# Design review: a minibinder for Magnetospirillum thiol-disulfide isomerase

The target was a thiol-disulfide isomerase from Magnetospirillum.

Target sequence: MILDRRTLLAGGLALAARPAWAVRVAQGLFVTEPARPLPDIDIRDNQNQPAGVSTWKGKPTLVNLWASWCLPCVAELPALDRLKPIIEPEGLRVVALCLDRSGAVGAVNTYARLGIKNLAVSVDYRRQAGESFGAAVLPTTLLLDSQGREVARFVGGAAWDGPESLALLRALIAGKPVTADMAPPLVRPTSNP

Starting binder sequence: MREIEMKPEDLEGLTKAEIIRKLKEEHPELFEKKEEDDVVYINIYILNEDGDILTSIELESNEEDYNGKYSFDYPEELKLLIKRVE

In silico complex, binder last:
């Protein structure tokens, strides 16, 4: 292991504040190497049936973490809804995982307000996803391989049905490595506190 | 609804629990409770200079100190808008 001299010259206190356990509040596409297995936490569908990590194996999966109070999350849901019928026949599963404290109620109400037609309801039933998936910041979208392992994540809003997103997702379907230069453009909602 | 404006520098390097302690010390009005055991939820909205909300963080008043330290790494100038949710 070659030690980075810049790190050593930054001082002892700065070194202690920088480690791999930092919670990074940043936007963009982040590659996960090696691919990371996810804990099988208690995720349920609208029928209260198991809909978690064990159901995400067999093909690559996009898992979008969102909440009804998260404005940039809500702003990207229509693009995810349009994405689903495009990309699922090509072999990628689309999951929109709601983190609302109200459970499925928040997702159902949000879907109705936005006219969502294709996305299923999935709920982090015990409010475990933030800690268990290391997702402190919303929106966060996990990109999983066919074994259910995280190979990348995208933090922030994206035009998920746009050409850059489709290219990224098609690379994932083809089993190609995800690289940072595949990032879709960030999409920003207007302020509404 | 009371809004608190801060800079990323004010929270840089803190854990969730340390952020909650800082907010309780500096802005105790955010944590007023009807019942002793009520949990207060705080949203931290990350805004750019134009006022667009880029991302959000939710914290609980009873956060425990086993999460990592927050680091803010955006290519543009940010401000934080902190609100009580419940």
């Amino acid at each position: 292991m070659i030690l980075d001299r810049r790190t050593l010259l930054a001082g002892g206190l700065a070194l202690a504040a920088r480690p791999a356990w930092a919670v990074r509040v940043a936007q963009g596409l982040f590659v996960t190497e090696p691919a990371r297995p996810l804990p099988d936490i208690d995720i349920r569908d609208n029928q209260n049936q198991p809909a978690g990590v064990s159901t995400w194996k067999g093909k690559p999966t996009l898992v979008n973490l969102w909440a009804s109070w998260c404005l940039p999350c809500v702003a990207e849901l229509p693009a995810l809804d349009r994405l689903k019928p495009i990309i699922e026949p090509e072999g990628l599963r689309v999951v929109a995982l709601c983190l609302d404290r109200s459970g499925a109620v928040g997702a159902v109400n949000t879907y109705a307000r936005l006219g969502i037609k294709n996305l299923a309801v999935s709920v982090d039933y015990r409010r475990q996803a933030g800690e268990s998936f290391g997702a402190a910041v919303l929106p966060t979208t996990l990109l999983l391989d066919s074994q259910g392992r995280e190979v990348a994540r995208f933090v922030g809003g994206a035009a998920w049905d746009g050409p850059e997103s489709l290219a990224l997702l098609r690379a994932l379907i083809a089993g190609k490595p995800v690289t940072a230069d595949m990032a879709p453009p960030l999409v920003r909602p207007t302020s509404n506190p | 609804m009371r809004e608190i404006e801060m800079k990323p520098e004010d929270l840089e390097g803190l854990t969730k629990a340390e952020i909650i302690r800082k907010l309780k010390e500096e802005h105790p009005e955010l944590f007023e409770k009807k019942e002793e055991d009520d949990v207060v939820y705080i949203n931290i909205y990350i805004l750019n200079e134009d006022g667009d909300i880029l991302t959000s963080i939710e914290l609980e008043s009873n956060e425990e100190d086993y999460n990592g330290k927050y680091s803010f790494d955006y290519p543009e100038e940010l401000k934080l808008l902190i609100k009580r949710v419940e």

Every structure and binding effect described here was predicted by computation, not measured.

## 1. Position 46

Replacing binder Ile46 with Lys impaired predicted binding, so the parent sequence was kept. Lysine still touched target Val25 and added a hydrogen bond to its backbone, but binder Asp73 lost its own bond there. A charged side chain probably suited this hydrophobic spot poorly.

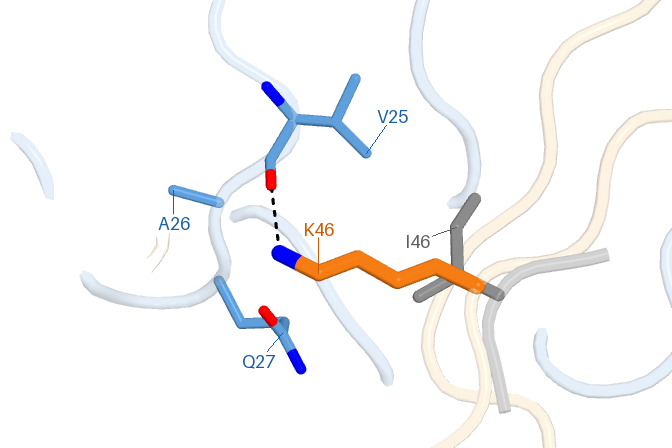
Ile46 to Lys, with the old side chain gray, the new one orange, and target Val25, Ala26 and Gln27 blue. Only one of the repeated predictions is pictured each time, with dashes for its possible hydrogen bonds; the text goes by what most predictions agree on, which may be fewer bonds.

## 2. Position 74

The Tyr74 to Leu mutant was expected to fall far behind the parent sequence and was dropped. Tyrosine had lain against target Val25, Ala26 and Gln27, whereas leucine gave no reliable complex. This stretch may need a flat ring to cover it.

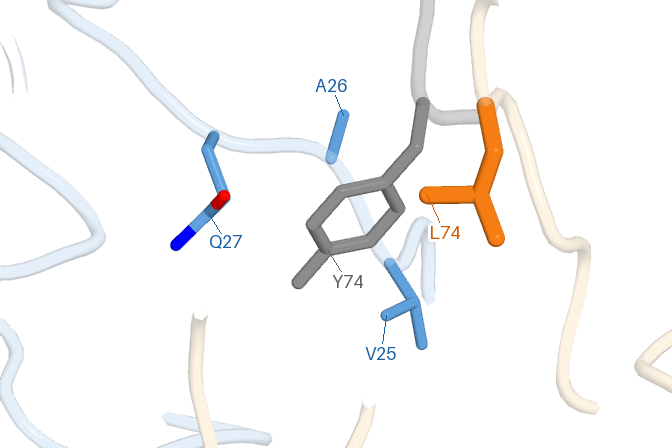
Tyr74 to Leu, beside target Val25, Ala26 and Gln27.

## 3. Position 74

In the prediction, Tyr74 to Trp appeared to compromise binding, and tyrosine stayed. Tryptophan reached the same three target residues, but binder Leu54 and Thr55 lost contact with target Gln27. Despite gains elsewhere, the larger ring may have crowded its neighbors.

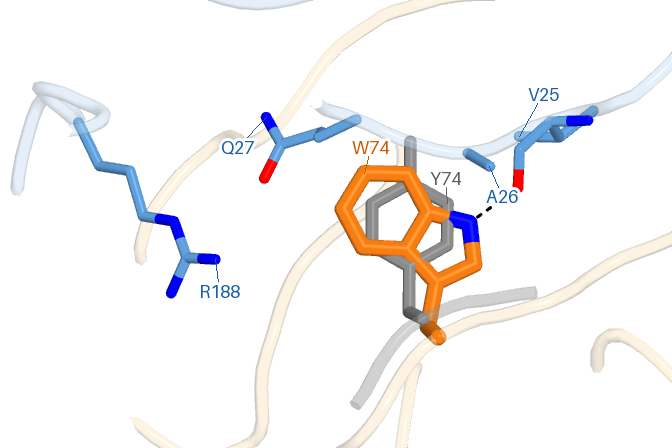
Tyr74 to Trp, with target Val25, Ala26, Gln27 and Arg188.

## 4. Position 53

Replacing binder Ile53 with Tyr improved predicted binding, and this mutant became the parent sequence. The side chain's contact moved from target Pro72 to Leu71, whose hydrophobic surface may suit a broad ring. Binder Thr55 and Tyr70 also gained hydrogen bonds to the target backbone, at Val25 and Ala136 respectively.

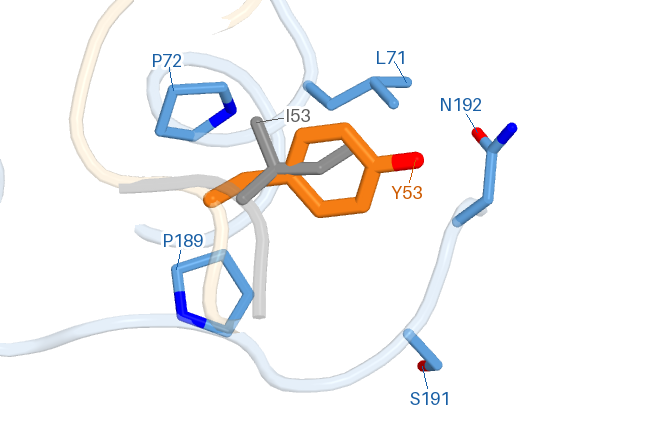
Ile53 to Tyr, near target Leu71, Pro72 and Pro189.

## 5. Position 72

The Phe72 to Ile mutant was expected to trail the parent sequence badly and was rejected. Phenylalanine had rested on target Val25 from the binder's fourth strand; with isoleucine, the binder could not be placed confidently. Hydrophobicity alone was apparently insufficient.

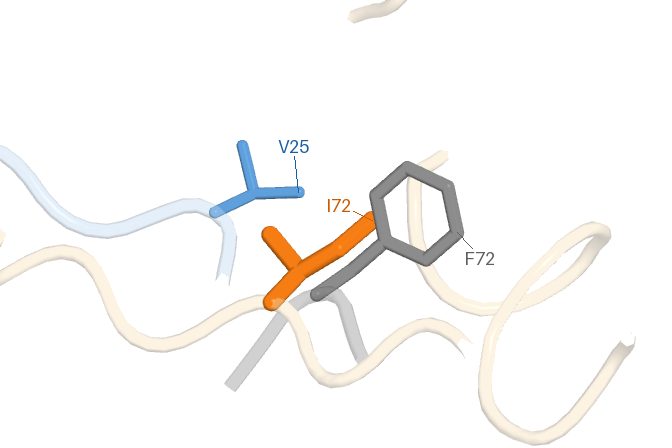
Phe72 to Ile, beside target Val25.

## 6. Positions 53, 58, 72 and 75

As modelled, Tyr53 to Ile, Glu58 to Phe, Phe72 to Tyr and Pro75 to Thr together appeared to compromise binding severely and were discarded. No dependable complex emerged. Previously, binder Tyr53, Glu58 and Phe72 had touched target Leu71, Trp69 and Val25 respectively, while Pro75 had no steady partner. Undoing the earlier gain at position 53 plausibly contributed, but no replacement was isolated.

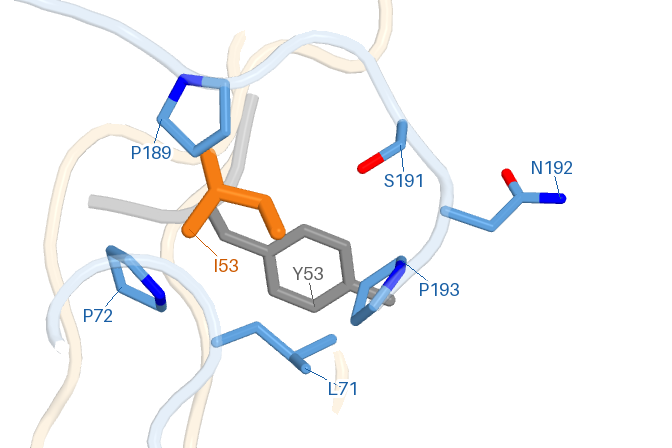
Tyr53 to Ile, near target Leu71, Pro72 and Pro189.

## 7. Position 56

Replacing binder Ser56 with His greatly impaired predicted binding, so serine stayed. Its backbone had hydrogen-bonded to that of target Leu138, and the mutant had no convincing bound arrangement. Such close backbone pairing probably left little room for a ring.

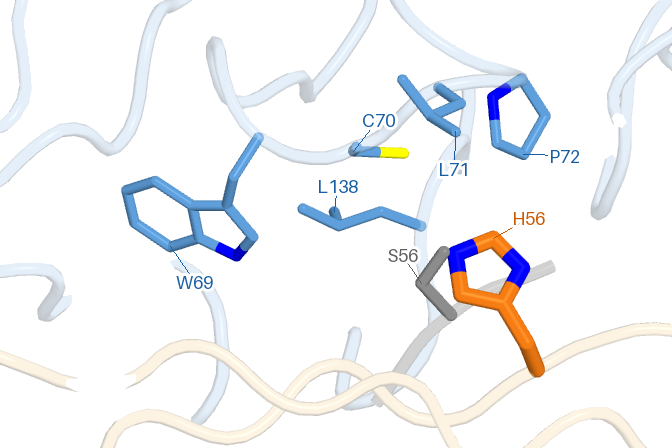
Ser56 to His, with target Trp69, Cys70, Pro72 and Leu138.

## 8. Positions 43, 48, 52 and 60

A mutant combining Asn43 to Asp, Asn48 to Tyr, Asp52 to Glu and Glu60 to Phe was expected to finish far behind the parent sequence, which was retained. Binder Asn43 had touched target Trp69, and binder Glu60 had formed a salt bridge with target Arg101. Target Arg188 had met binder Asp52 and only grazed binder Asn48. Without a reliable new complex, the cause remained unresolved.

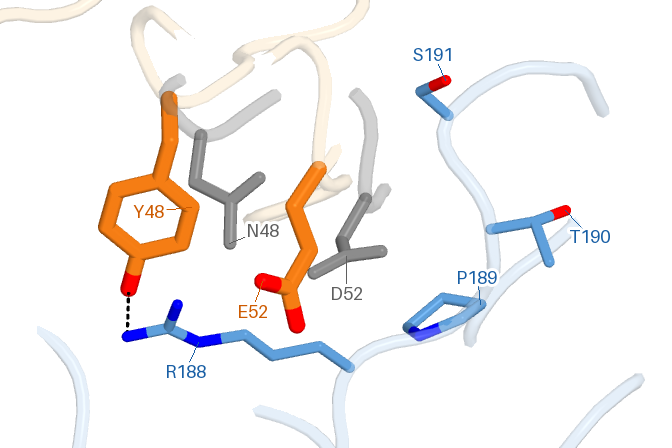
Asp52 to Glu and Asn48 to Tyr, near target Arg188 through Ser191.

## 9. Position 69

In the prediction, Lys69 to Met appeared to weaken binding and was not kept. Methionine preserved the backbone bond to target Val23 and traded packing against target Trp21 for a backbone bond. Binder Thr55 and Tyr70 lost the hydrogen bonds acquired in mutant 4, but other contacts formed, leaving no clear explanation.

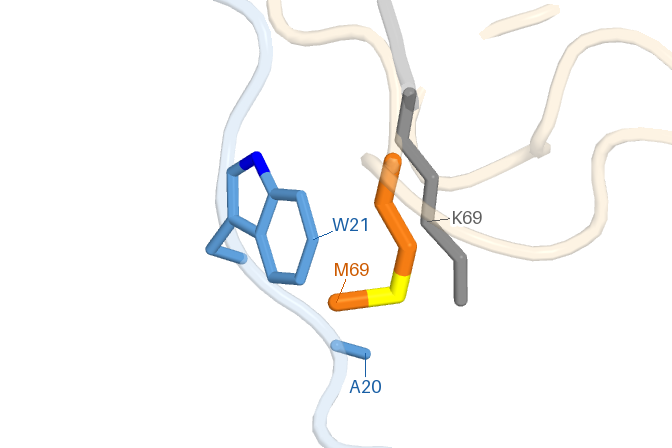
Lys69 to Met, beside target Ala20 and Trp21.

## 10. Positions 45, 53, 70 and 72

Combining Tyr45 to Phe, Tyr53 to Asn, Tyr70 to Phe and Phe72 to Leu sharply impaired predicted binding, and the parent sequence stood. No trustworthy complex resulted. Binder Tyr45 and Tyr70 lost the hydroxyls that had bonded to the target backbone at Trp69 and Ala136. The other replacements removed rings from against target Leu71 and Val25. Any of these losses could have mattered.

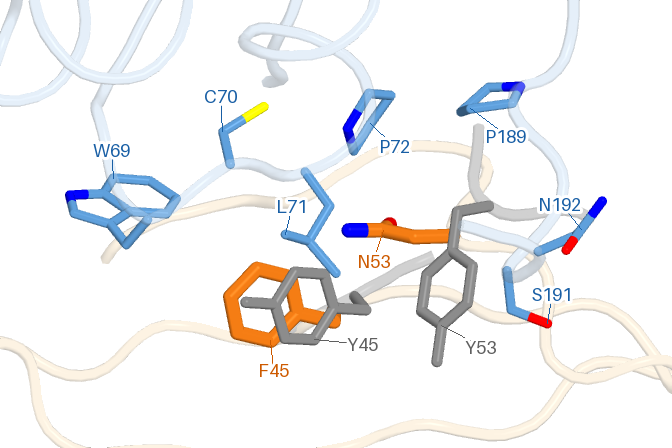
Tyr53 to Asn and Tyr45 to Phe, with target Trp69, Leu71 and Pro72.

## 11. Positions 45, 52, 70 and 71

The mutant carrying Tyr45 to Ile, Asp52 to Tyr, Tyr70 to Phe and Ser71 to Arg was expected to lag far behind the parent sequence and was set aside. Its placement was uncertain. Binder Asp52 had touched target Arg188, and binder Ser71 had paired with the target backbone at Val23 and Val25. The same two hydroxyls disappeared as in mutant 10, suggesting, without proving, a shared cause.

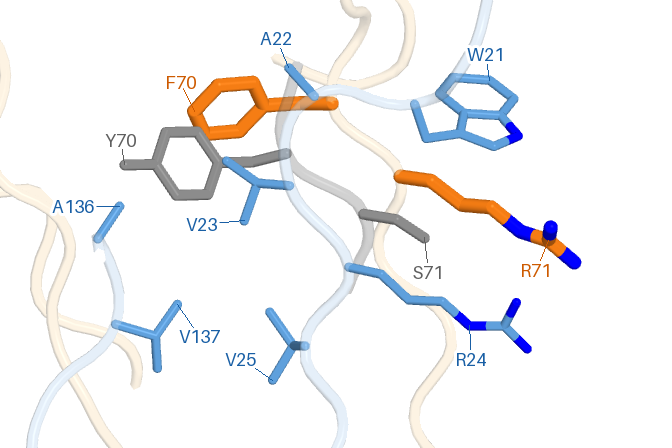
Ser71 to Arg and Tyr70 to Phe, near target Val23, Val25, Ala136 and Val137.

## 12. Position 74

As modelled, Tyr74 to Val appeared to compromise binding severely and was rejected. Tyrosine had contacted target Ala26 in this parent sequence. Valine, like leucine, yielded no credible complex, strengthening the inference that a ring was needed.

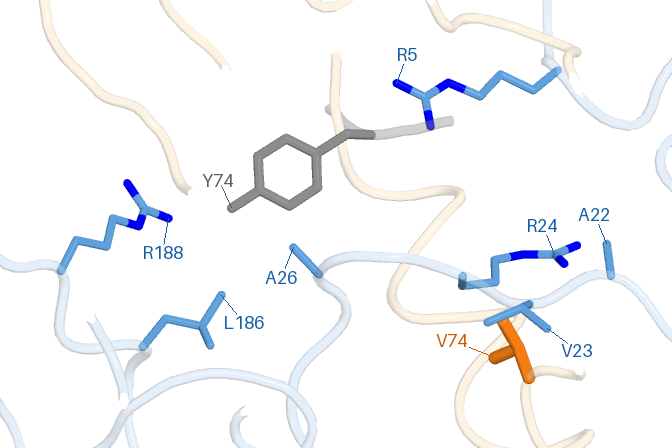
Tyr74 to Val, laid onto the earlier design's pose, with target Arg24, Ala26 and Arg188.

## 13. Positions 52, 56, 71 and 74

Combining Asp52 to Ala, Ser56 to Ala, Ser71 to Thr and Tyr74 to Phe improved predicted binding, and all four entered the parent sequence. Binder Ala52 still touched target Arg188, and binder Ala56 kept its backbone bond to target Leu138 while adding contact with target Trp69. Threonine, which generally favors strands, preserved the pairing with target Val23 and Val25. Phenylalanine covered target Val25, Ala26 and Gln27, where tyrosine had reached only Ala26. Better nonpolar packing may have helped, though no single replacement could be credited.

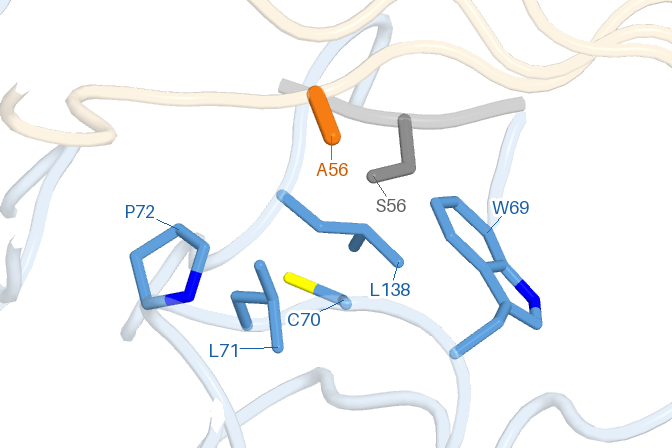
Ser56 to Ala, with target Trp69, Cys70, Pro72 and Leu138.

## 14. Position 58

The Glu58 to Gln mutant was expected to come out ahead of the parent sequence and took its place. Glutamine stayed against target Trp69 but gave up salt bridges to target Arg101 and Arg127, so the contacts did not explain the gain. Possibly a neutral amide cost less to bury beside tryptophan.

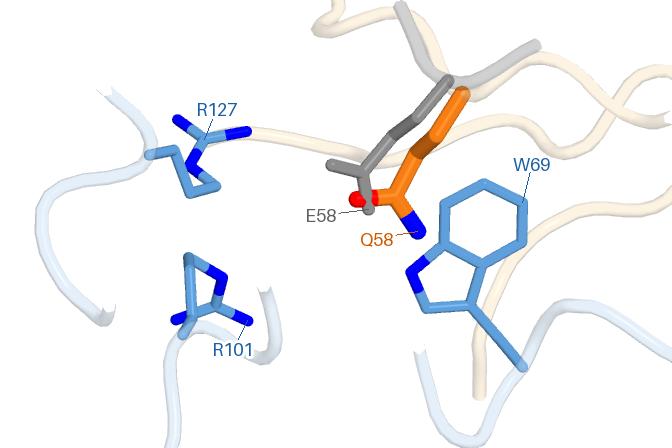
Glu58 to Gln, beside target Trp69, Arg101 and Arg127.

## 15. Positions 53, 55, 56 and 76

In the prediction, Tyr53 to Ile, Thr55 to Gly, Ala56 to Gln and Glu76 to Lys together appeared to weaken binding greatly and were discarded. Isoleucine lost the backbone bond to target Pro189, glycine the packing against target Val137, and lysine the salt bridge to target Arg188. Glutamine added hydrogen bonds to the target backbone at Trp69 and Leu71, but the binder shifted, and its Asn43 and Tyr45 lost contacts with target Trp69. Bulk at position 56 was one possible cause.

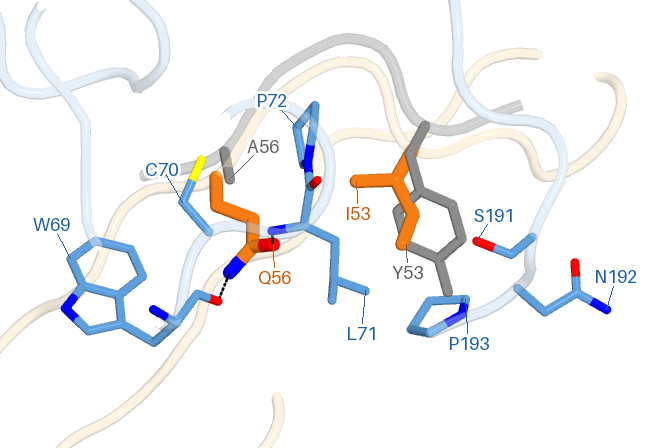
Ala56 to Gln and Tyr53 to Ile, near target Trp69, Leu71, Pro72 and Pro193.

## The final design and what the predictions favored

Mutant 14 was the best overall, with predicted binding far better than the start and a confidently modelled interface. It carried Asp52 to Ala, Ile53 to Tyr, Ser56 to Ala, Glu58 to Gln, Ser71 to Thr and Tyr74 to Phe.

Final binder sequence: MREIEMKPEDLEGLTKAEIIRKLKEEHPELFEKKEEDDVVYINIYILNEDGAYLTAIQLESNEEDYNGKYTFDFPEELKLLIKRVE

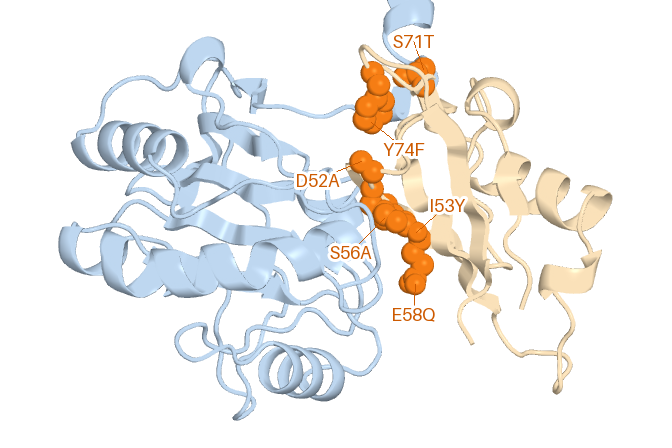
The final complex, with the target pale blue, the binder pale orange and side chains that differ from the start as orange spheres.

The predictions favored an interface built on backbone pairing: binder residues 68 to 73 ran along target Trp21 to Val25, and binder Ala56 bonded to target Leu138. Around target Val25, they preferred hydrophobic isoleucine at binder position 46 and single aromatic rings at 72 and 74. They also favored tyrosine at 53 against target Leu71 and Pro72, a small side chain at 56, neutral glutamine at 58 beside target Trp69, and lysine over methionine at 69. Binder Tyr45, Tyr70 and the salt-bridging Glu60 and Glu76 seemed prudent to keep, although they were changed only in combinations.

The replacements to avoid, on these predictions, were lysine at binder position 46, aliphatic side chains at 72 or 74, tryptophan at 74 and bulk at 56.